Engineer: An arginine stands on a strand of our target, a bacterial ACT domain-containing protein, with a lysine and another arginine just along from it.

The target sequence is: MPKTTQLTLTLESKPGVLAKISQALAGAGVNITAICAAETAGRGKIRMVVSDPARAKEALTAAKLRCGEEPALMVTLEDRPGALARVAEKLAAAKINIKCAYATTGGMGGSTTVVLSVSNVDKAASVLGV

The starting nanobody is: QVQLQESGGGLVQAGGSLRLSCAASGRTISDYDMGWYRQAPGKERELVATIDDKGIPNYADSVRGRFTIARDNAKNTVYLQMNSLNPEDTAVYYCNAEGEGGGWEPPSMYWGQGTQVTVSS

This is the structural model for those sequences.
């Protein structure tokens, strides 16, 4: 499942914003598979992968939040040293920039799931053989 | 390097409208997240509205429903339409451009010099 839809939000960074997003998604029965939230100058940037992007967008809109969509890669790696480095080396050799990388658990197994926001998703998927 | 210049500020009666413009030069804004901030005397600068590089806007609660942010990448300009103004909207309004840094570079932040908006009762 290498290519996935990443939801993006750019909004005011203040207490309670992430809770509002999480509650809206939970109320719609949408799980957050992976999330990254960063802040610069009071501007919050949130990237996330969710179980149902269409339902998530509806729930966020009902909460008066607007989000965008962009493709990203969701890569499952062996949970051992060097796994991410090999992926990063392949993308670097192909001159593909990694804008953001964030990890989550792969469940009960010995693997790690990483979401990669990259400059060229189709080329990245081809380079990585996924 | 991006240079930003705001215009369209001024004095307006409560209930009135103003449209702010932010003209960018040096680089196209198509890849930048744009925003409007404001700072009233004695207060911290606060984010008013954002519009990302895909045209998705978001607003502070205090202005939602009254203000509209828009971008015109062909004219390299961002707008803030301000309706139903009240005296609490009085502030210097600043345009901001934020480029996402590469994997090894921090994001670039550019600010305009600001335009005064004064709302009288």
């Amino acid at each position: 499942m290498p290519k996935t839809t990443q939801l993006t939000l750019t909004l005011e960074s203040k207490p309670g914003v992430l809770a509002k997003i999480s509650q809206a998604l939970a109320g719609a029965g949408v799980n957050i598979t992976a999330i990254c939230a960063a802040e610069t100058a009071g501007r919050g940037k949130i990237r996330m992968v969710v179980s149902d992007p269409a339902r998530a967008k509806e729930a966020l809109t009902a909460a008066k939040l607007r989000c965008g969509e962009e493709p990203a890669l969701m890569v499952t790696l062996e949970d051992r040293p060097g796994a991410l480095a090999r992926v990063a080396e392949k993308l670097a050799a192909a001159k593909i920039n990694i804008k953001c990388a964030y990890a989550t658990t792969g469940g009960m197994g010995g693997s790690t799931t990483v979401v990669l926001s990259v400059s060229n998703v189709d080329k990245a998927a081809s380079v990585l053989g996924v | 390097q991006v240079q930003l210049q705001e215009s369209g500020g001024g004095l307006v009666q409560a209930g009135g409208s103003l449209r702010l413009s932010c003209a960018a030069s040096g680089r196209t804004i198509s890849d930048y997240d744009m925003g409007w901030y404001r700072q009233a005397p004695g207060k911290e600068r606060e984010l008013v509205a954002t519009i990302d590089d895909k045209g998705i806007p978001n607003y502070a609660d205090s202005v939602r429903g009254r203000f509209t942010i828009a971008r015109d990448n062909a004219k390299n300009t961002v707008y803030l339409q301000m309706n139903s103004l009240n005296p609490e909207d009085t502030a210097v309004y600043y345009c901001n451009a934020e480029g996402e840094g590469g994997g090894w570079e921090p994001p670039s932040m550019y600010w305009g010099q600001g335009t005064q908006v004064t709302v009288s009762s």

Analyst: Every structure and binding outcome here comes from a predictive model, not from measurement. Numbering is sequential along each chain, with no antibody scheme. Each candidate mutates the parent sequence, the best design so far, and replaces it only if superior.

Engineer: The starting binder has no reliable pose, so its contacts are unknown. What does D33R/N96S, in CDR1 and CDR3, do?

Analyst: It is inferior by the score. The pose stays uncertain, leaving no contacts to explain why.

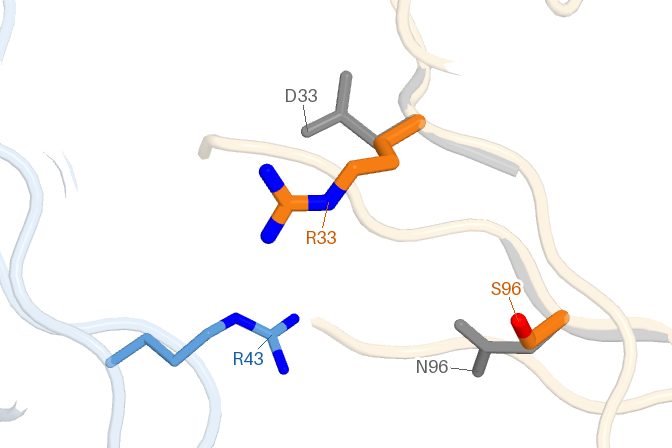
D33R/N96S near target R43, with the old binder overlaid on the new pose, old side chains gray, new ones orange and target residues blue. In every panel, a dashed line is a polar contact in that particular model; some don't hold up in repeat predictions, and the text doesn't count them.

Engineer: And G103L, in CDR3, also without known contacts?

Analyst: This candidate is superior by the score and becomes the parent sequence. L103 rests against target I98, and their backbones share a hydrogen bond. Leucine probably steadies the loop while adding hydrophobic contact.

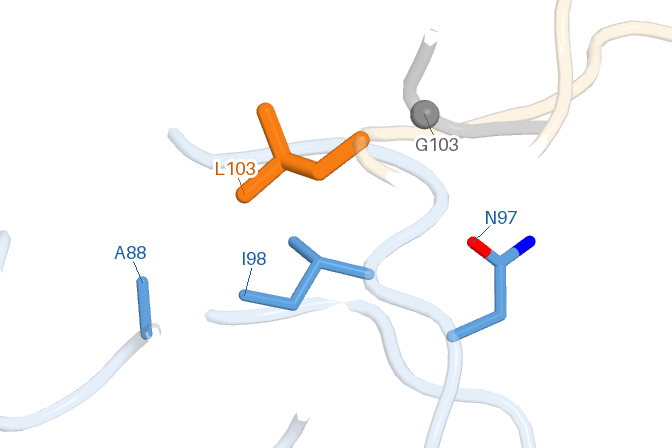
G103L with target A88, N97 and I98.

Engineer: What about M34V/K54L/I56V? M34 in CDR1 grazes target R43. In CDR2, K54 forms a salt bridge with target E70, and I56 lies against target R66 and C67.

Analyst: It scores as superior, and all three mutations carry forward. V34 and V56 keep the old contacts, L54 meets target G68, and framework Y37 gains a hydrogen bond to target R43. The salt bridge seems dispensable, though no single mutation can take the credit.

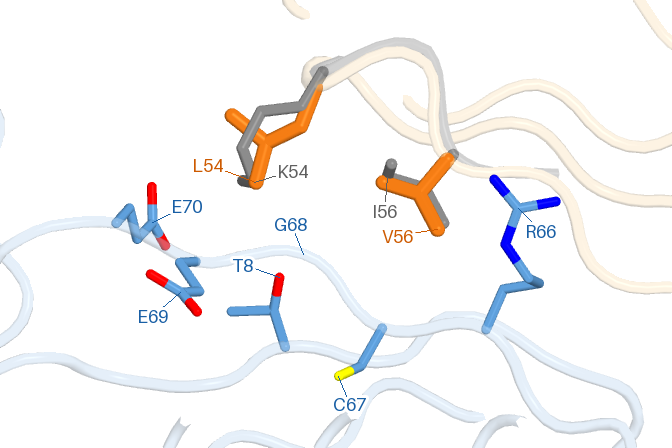
I56V and K54L with target T8 and R66 through E70.

Engineer: How does L54N/E100D fare? L54 sits on target G68, and E100 in CDR3 pairs with target R47.

Analyst: It is far inferior by the score. N54 only skims target T8, E69 and E70, D100 scarcely reaches target R47 and K99, and binder Y37 loses its bond to R43. Lost packing and a shorter acid may both contribute.

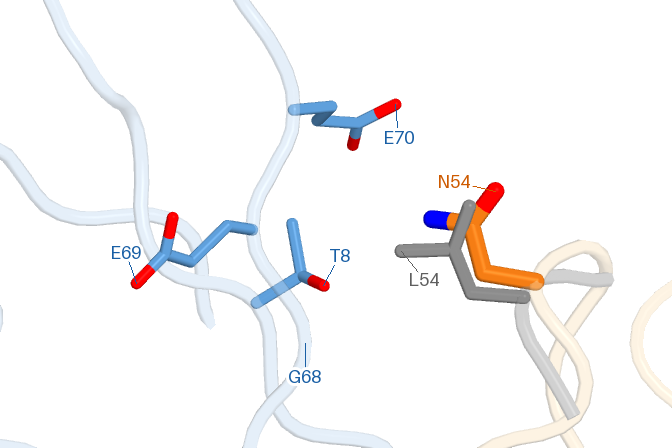
L54N with target T8, G68, E69 and E70.

Engineer: E98 in CDR3 packs and hydrogen-bonds with target T40 and forms a salt bridge with target R43. What happens with E98V?

Analyst: The score is essentially level, so the parent sequence stands. V98 still touches T40, and binder M109 picks up target A41. New packing may offset the lost polar bonds.

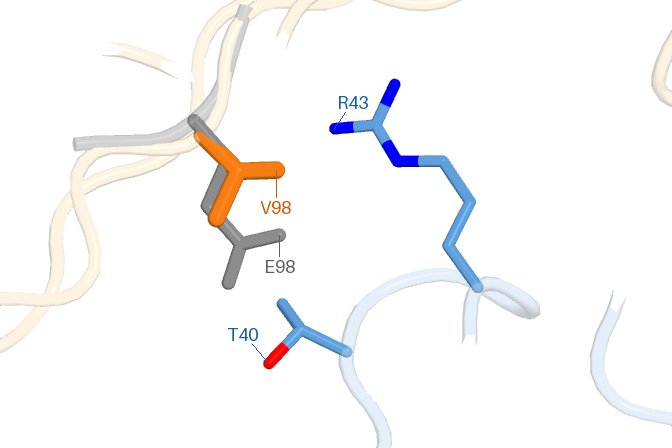
E98V with target T40 and R43.

Engineer: And T50H? This CDR2 threonine bonds to the backbone of target T10 and lies against T10 and R43.

Analyst: That comes out inferior. H50 keeps those contacts, and binder D52 and L54 gain others, but binder Y37, L47 and N58 lose contacts with target A41, R43 and L11, respectively. The larger ring may displace its neighbours.

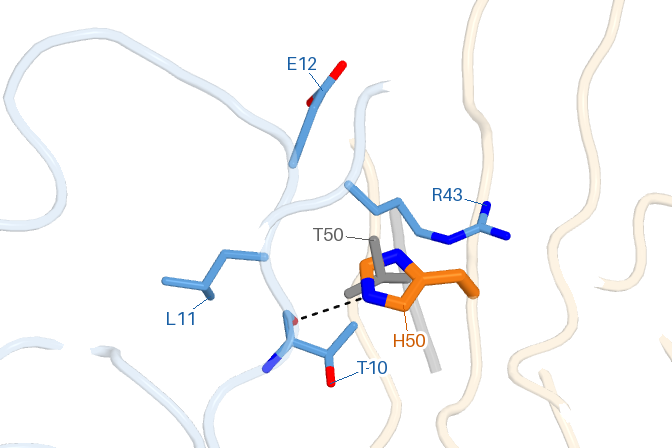
T50H with target T10, L11, E12 and R43.

Engineer: L54H/W104K changes the leucine on target G68 and a CDR3 tryptophan resting on target A92 and N97. What follows?

Analyst: An inferior score. H54 hydrogen-bonds to target E70, and K104 has a backbone hydrogen bond with N97. Those bonds probably fail to repay the lost packing, though the two mutations cannot be separated.

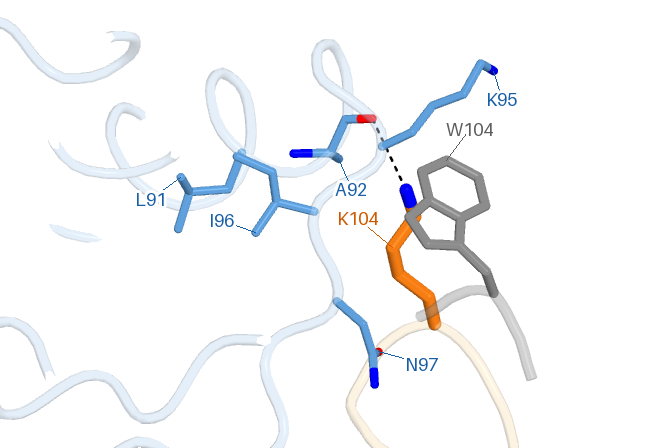
W104K with target A92, K95 and N97.

Engineer: What of D52N/N96R/G102Y? D52 in CDR2 brushes target T8, T10 and K45. In CDR3, N96 hydrogen-bonds to target R43, and G102 grazes target N97 and I98.

Analyst: By the score it is far inferior, and no dependable pose remains. An arginine beside R43 could be repelled, but the lost acid or the bulky tyrosine could also be responsible.

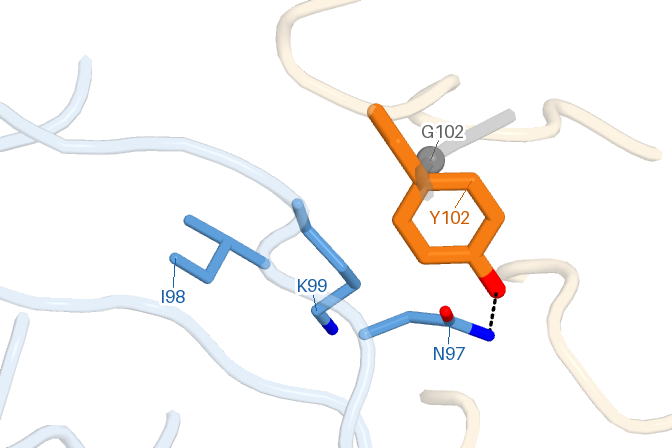
G102Y with target N97, I98 and K99.

Engineer: D52T/V56T replaces that lightly touching aspartate and the valine against target R66 and C67. How does it compare?

Analyst: It is far inferior, and the binder cannot be placed with confidence. Both candidates that remove D52 lose the pose, hinting that its charge matters near target K45, but neither changes it alone.

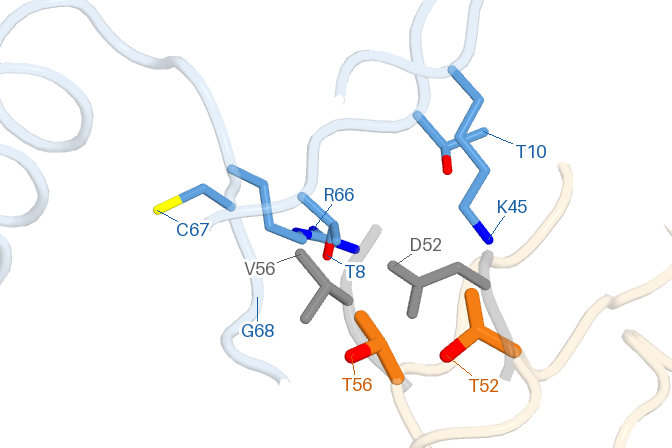
D52T/V56T with target T8, T10, K45, R66 and C67.

Engineer: E105 in CDR3 has no consistent target contact. What does E105M do?

Analyst: It roughly ties with the parent sequence and is not kept. M105 only brushes target N97, so this side chain seems to contribute little.

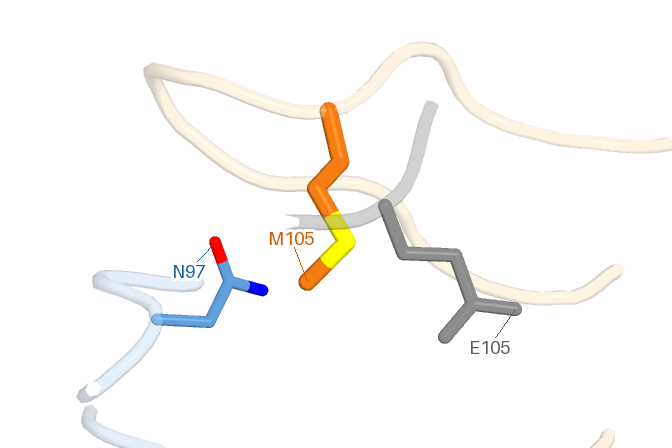
E105M near target N97, with the old binder overlaid on the new pose.

Engineer: And L103G, reverting the leucine that lies on target I98?

Analyst: The reversion is inferior by the score. G103 makes a backbone hydrogen bond with I98, but the packing goes, as does the backbone bond between binder G101 and target N97. This suggests that the leucine side chain itself matters.

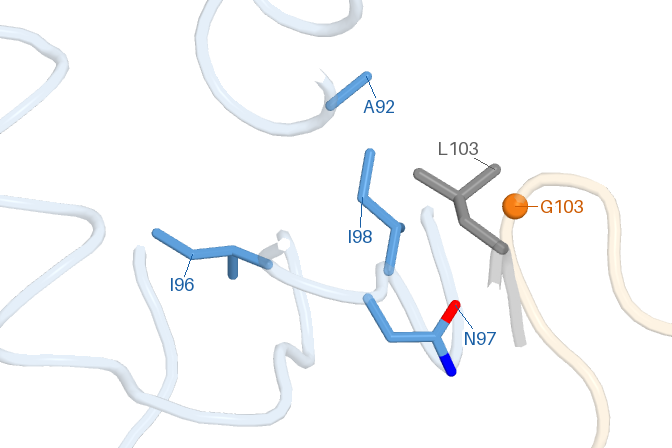
L103G with target A92, I96, N97 and I98.

Engineer: How about T50S/E100D/M109Y? T50 touches target T10 and R43, E100 pairs with target R47, and M109 in CDR3 contacts target T40.

Analyst: It scores as far inferior. D100 keeps the salt bridge and Y109 the T40 contact. S50 retains its bond to T10 but loses its packing, and binder G101 loses its bond to target N97. Serine may be too small, though E100D also appears in another far inferior candidate.

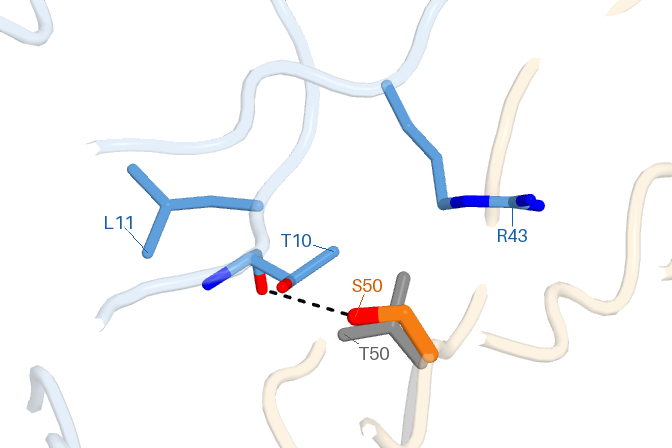
T50S with target T10, L11 and R43.

Engineer: N96L/G102N alters the asparagine bonded to target R43 and the glycine skimming target N97 and I98. What is the result?

Analyst: The candidate is inferior. N102 settles against N97, but L96 only grazes target A41 and R43. Binder Y37 also loses its R43 bond, and binder N58 its packing on target R66. Leaving the arginine short of polar partners is a plausible cost.

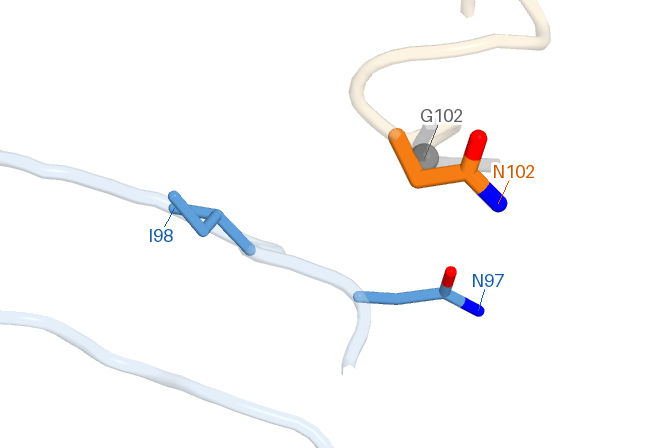
G102N with target N97 and I98.

Engineer: And N96T/E100Q, at the residues that engage target R43 and R47?

Analyst: The score puts it as inferior. T96 still bonds to R43, although binder Y37 no longer does. Q100 touches target K99 and holds R47 by a hydrogen bond instead of a salt bridge. Binder L54 gains contact with target E70, but binder D53 also nears that like charge. Poorer electrostatics may explain the result.

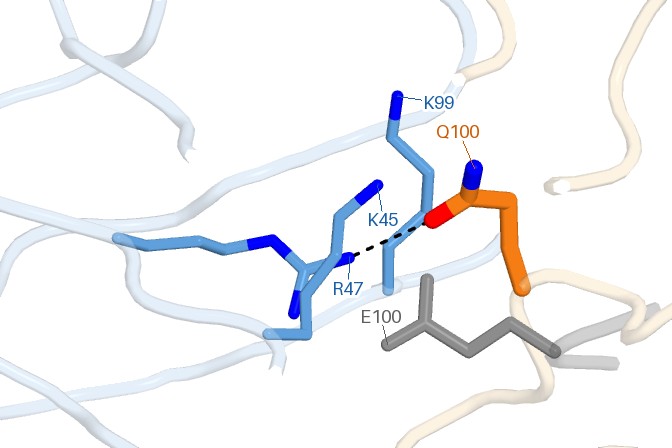
E100Q with target K45, R47 and K99.

Engineer: What about L103G/W104F, where leucine covers target I98 and tryptophan covers target A92 and N97?

Analyst: It is inferior to the parent sequence. G103 has a backbone bond with N97, binder G101 loses its own, and F104 hardly reaches that residue. Less bulk probably means less packing, but L103G is inferior alone, so the phenylalanine's share is unclear.

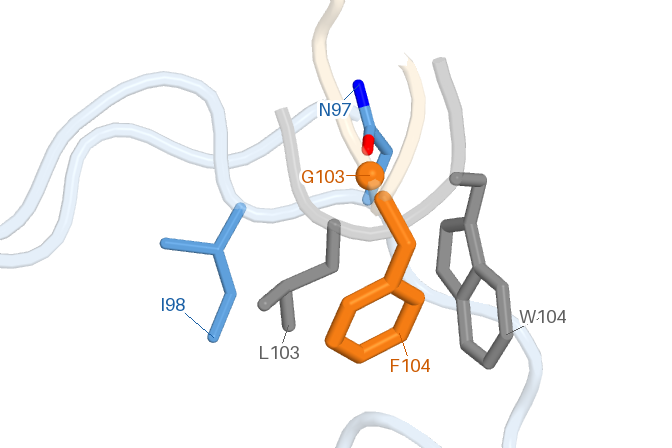
L103G/W104F near target N97 and I98, with the old binder overlaid on the new pose.

Engineer: D33 has a backbone hydrogen bond with target R43 and a salt bridge to target K45, while N96 also bonds to R43. How does D33F/N96S do?

Analyst: It is far inferior by the score, with no trustworthy pose. Losing an acid beside these basic residues is a likely cause, although N96S may contribute.

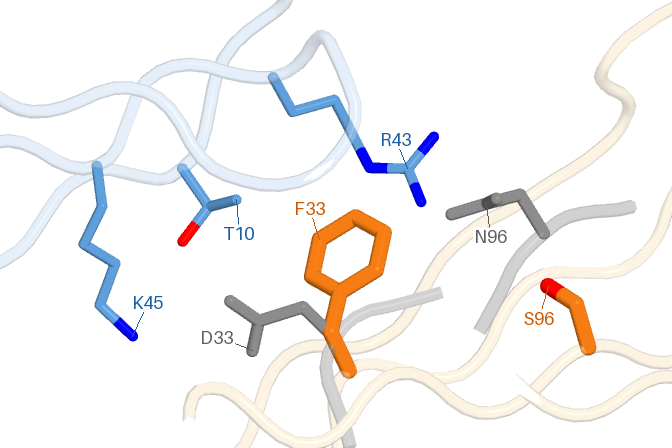
D33F/N96S with target T10, R43 and K45.

Engineer: And T50I/G99L? T50 bonds to the target's T10 backbone and touches T10 and R43, while G99 in CDR3 has no lasting contact.

Analyst: This pair is superior by the score and enters the parent sequence. I50 keeps the packing without the hydrogen bond, and L99 finds no steady partner. Binder L54 and E98 add packing on target E70 and R43, respectively, while binder Y37 and L47 lose contacts with R43, and binder G101 its bond to target N97. Isoleucine may fit better than serine or histidine, or L99 may stiffen the loop; the contacts do not settle it.

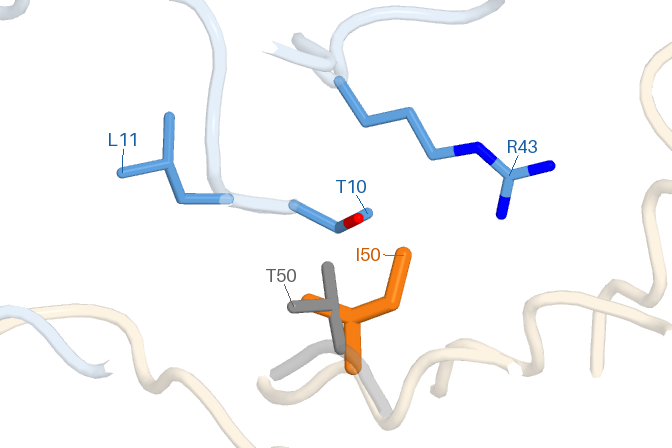
T50I with target T10, L11 and R43.

Engineer: L54 now lies on target G68 and E70, and G101 in CDR3 brushes target N97 and K99. What does L54F/G101E give?

Analyst: A far inferior score. F54 keeps E70 but loses G68, and E101 makes a backbone bond with N97. The ring may fit poorly, or the loop may need glycine's flexibility, but these modest contact changes do not explain so large a drop.

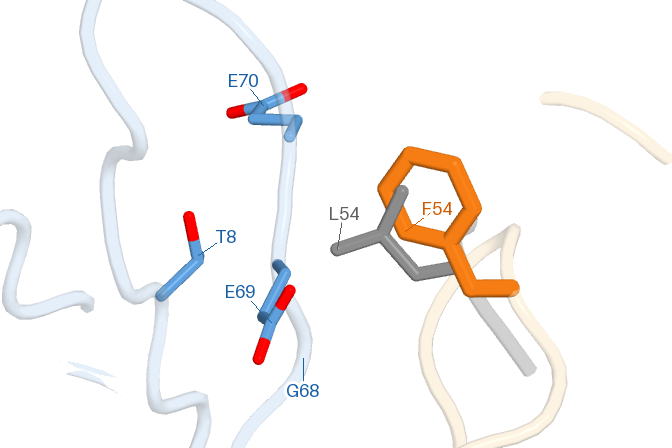
L54F with target T8, G68, E69 and E70.

Engineer: Which design is best overall?

Analyst: The one carrying M34V/T50I/K54L/I56V/G99L/G103L. It is far superior to the start by the score, and its interface is predicted with moderate confidence.

Its sequence is: QVQLQESGGGLVQAGGSLRLSCAASGRTISDYDVGWYRQAPGKERELVAIIDDLGVPNYADSVRGRFTIARDNAKNTVYLQMNSLNPEDTAVYYCNAELEGGLWEPPSMYWGQGTQVTVSS

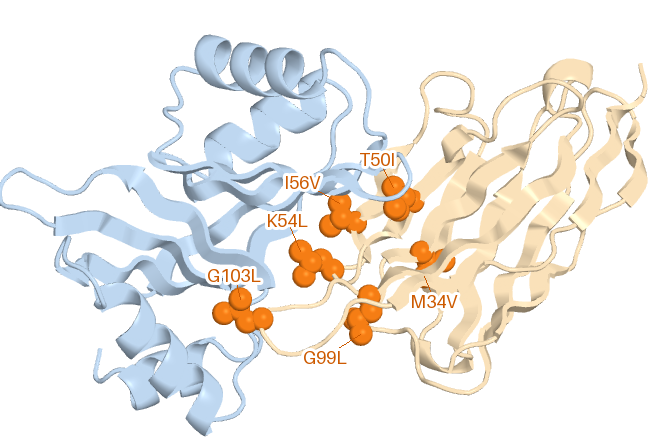
The final complex, with the target pale blue, the binder pale orange and side chains that differ from the start as orange spheres.

Engineer: What does this target want from a binder?

Analyst: The predictions favor acids facing its basic strand: binder D33 at target K45 and E100 at target R47, with D52 nearby and polar N96 retained. Binder E98 pairs with target R43, although valine scores about equally there.

Around those charges, they favor medium-sized aliphatic side chains: binder I50 on target T10 and R43, L54 on G68 and E70, V56 on R66 and C67, and L103 on I98, with bulky W104 beside it. Binder Y37, L47, N58, D61 and R64 extend the interface but are never varied.

They disfavor glycine at binder position 103 and histidine at 50, each tested alone. Less certainly, because these mutations come in groups, they argue against removing the acids at 33 and 52, shortening or neutralizing E100, and putting polar or aromatic residues at 54.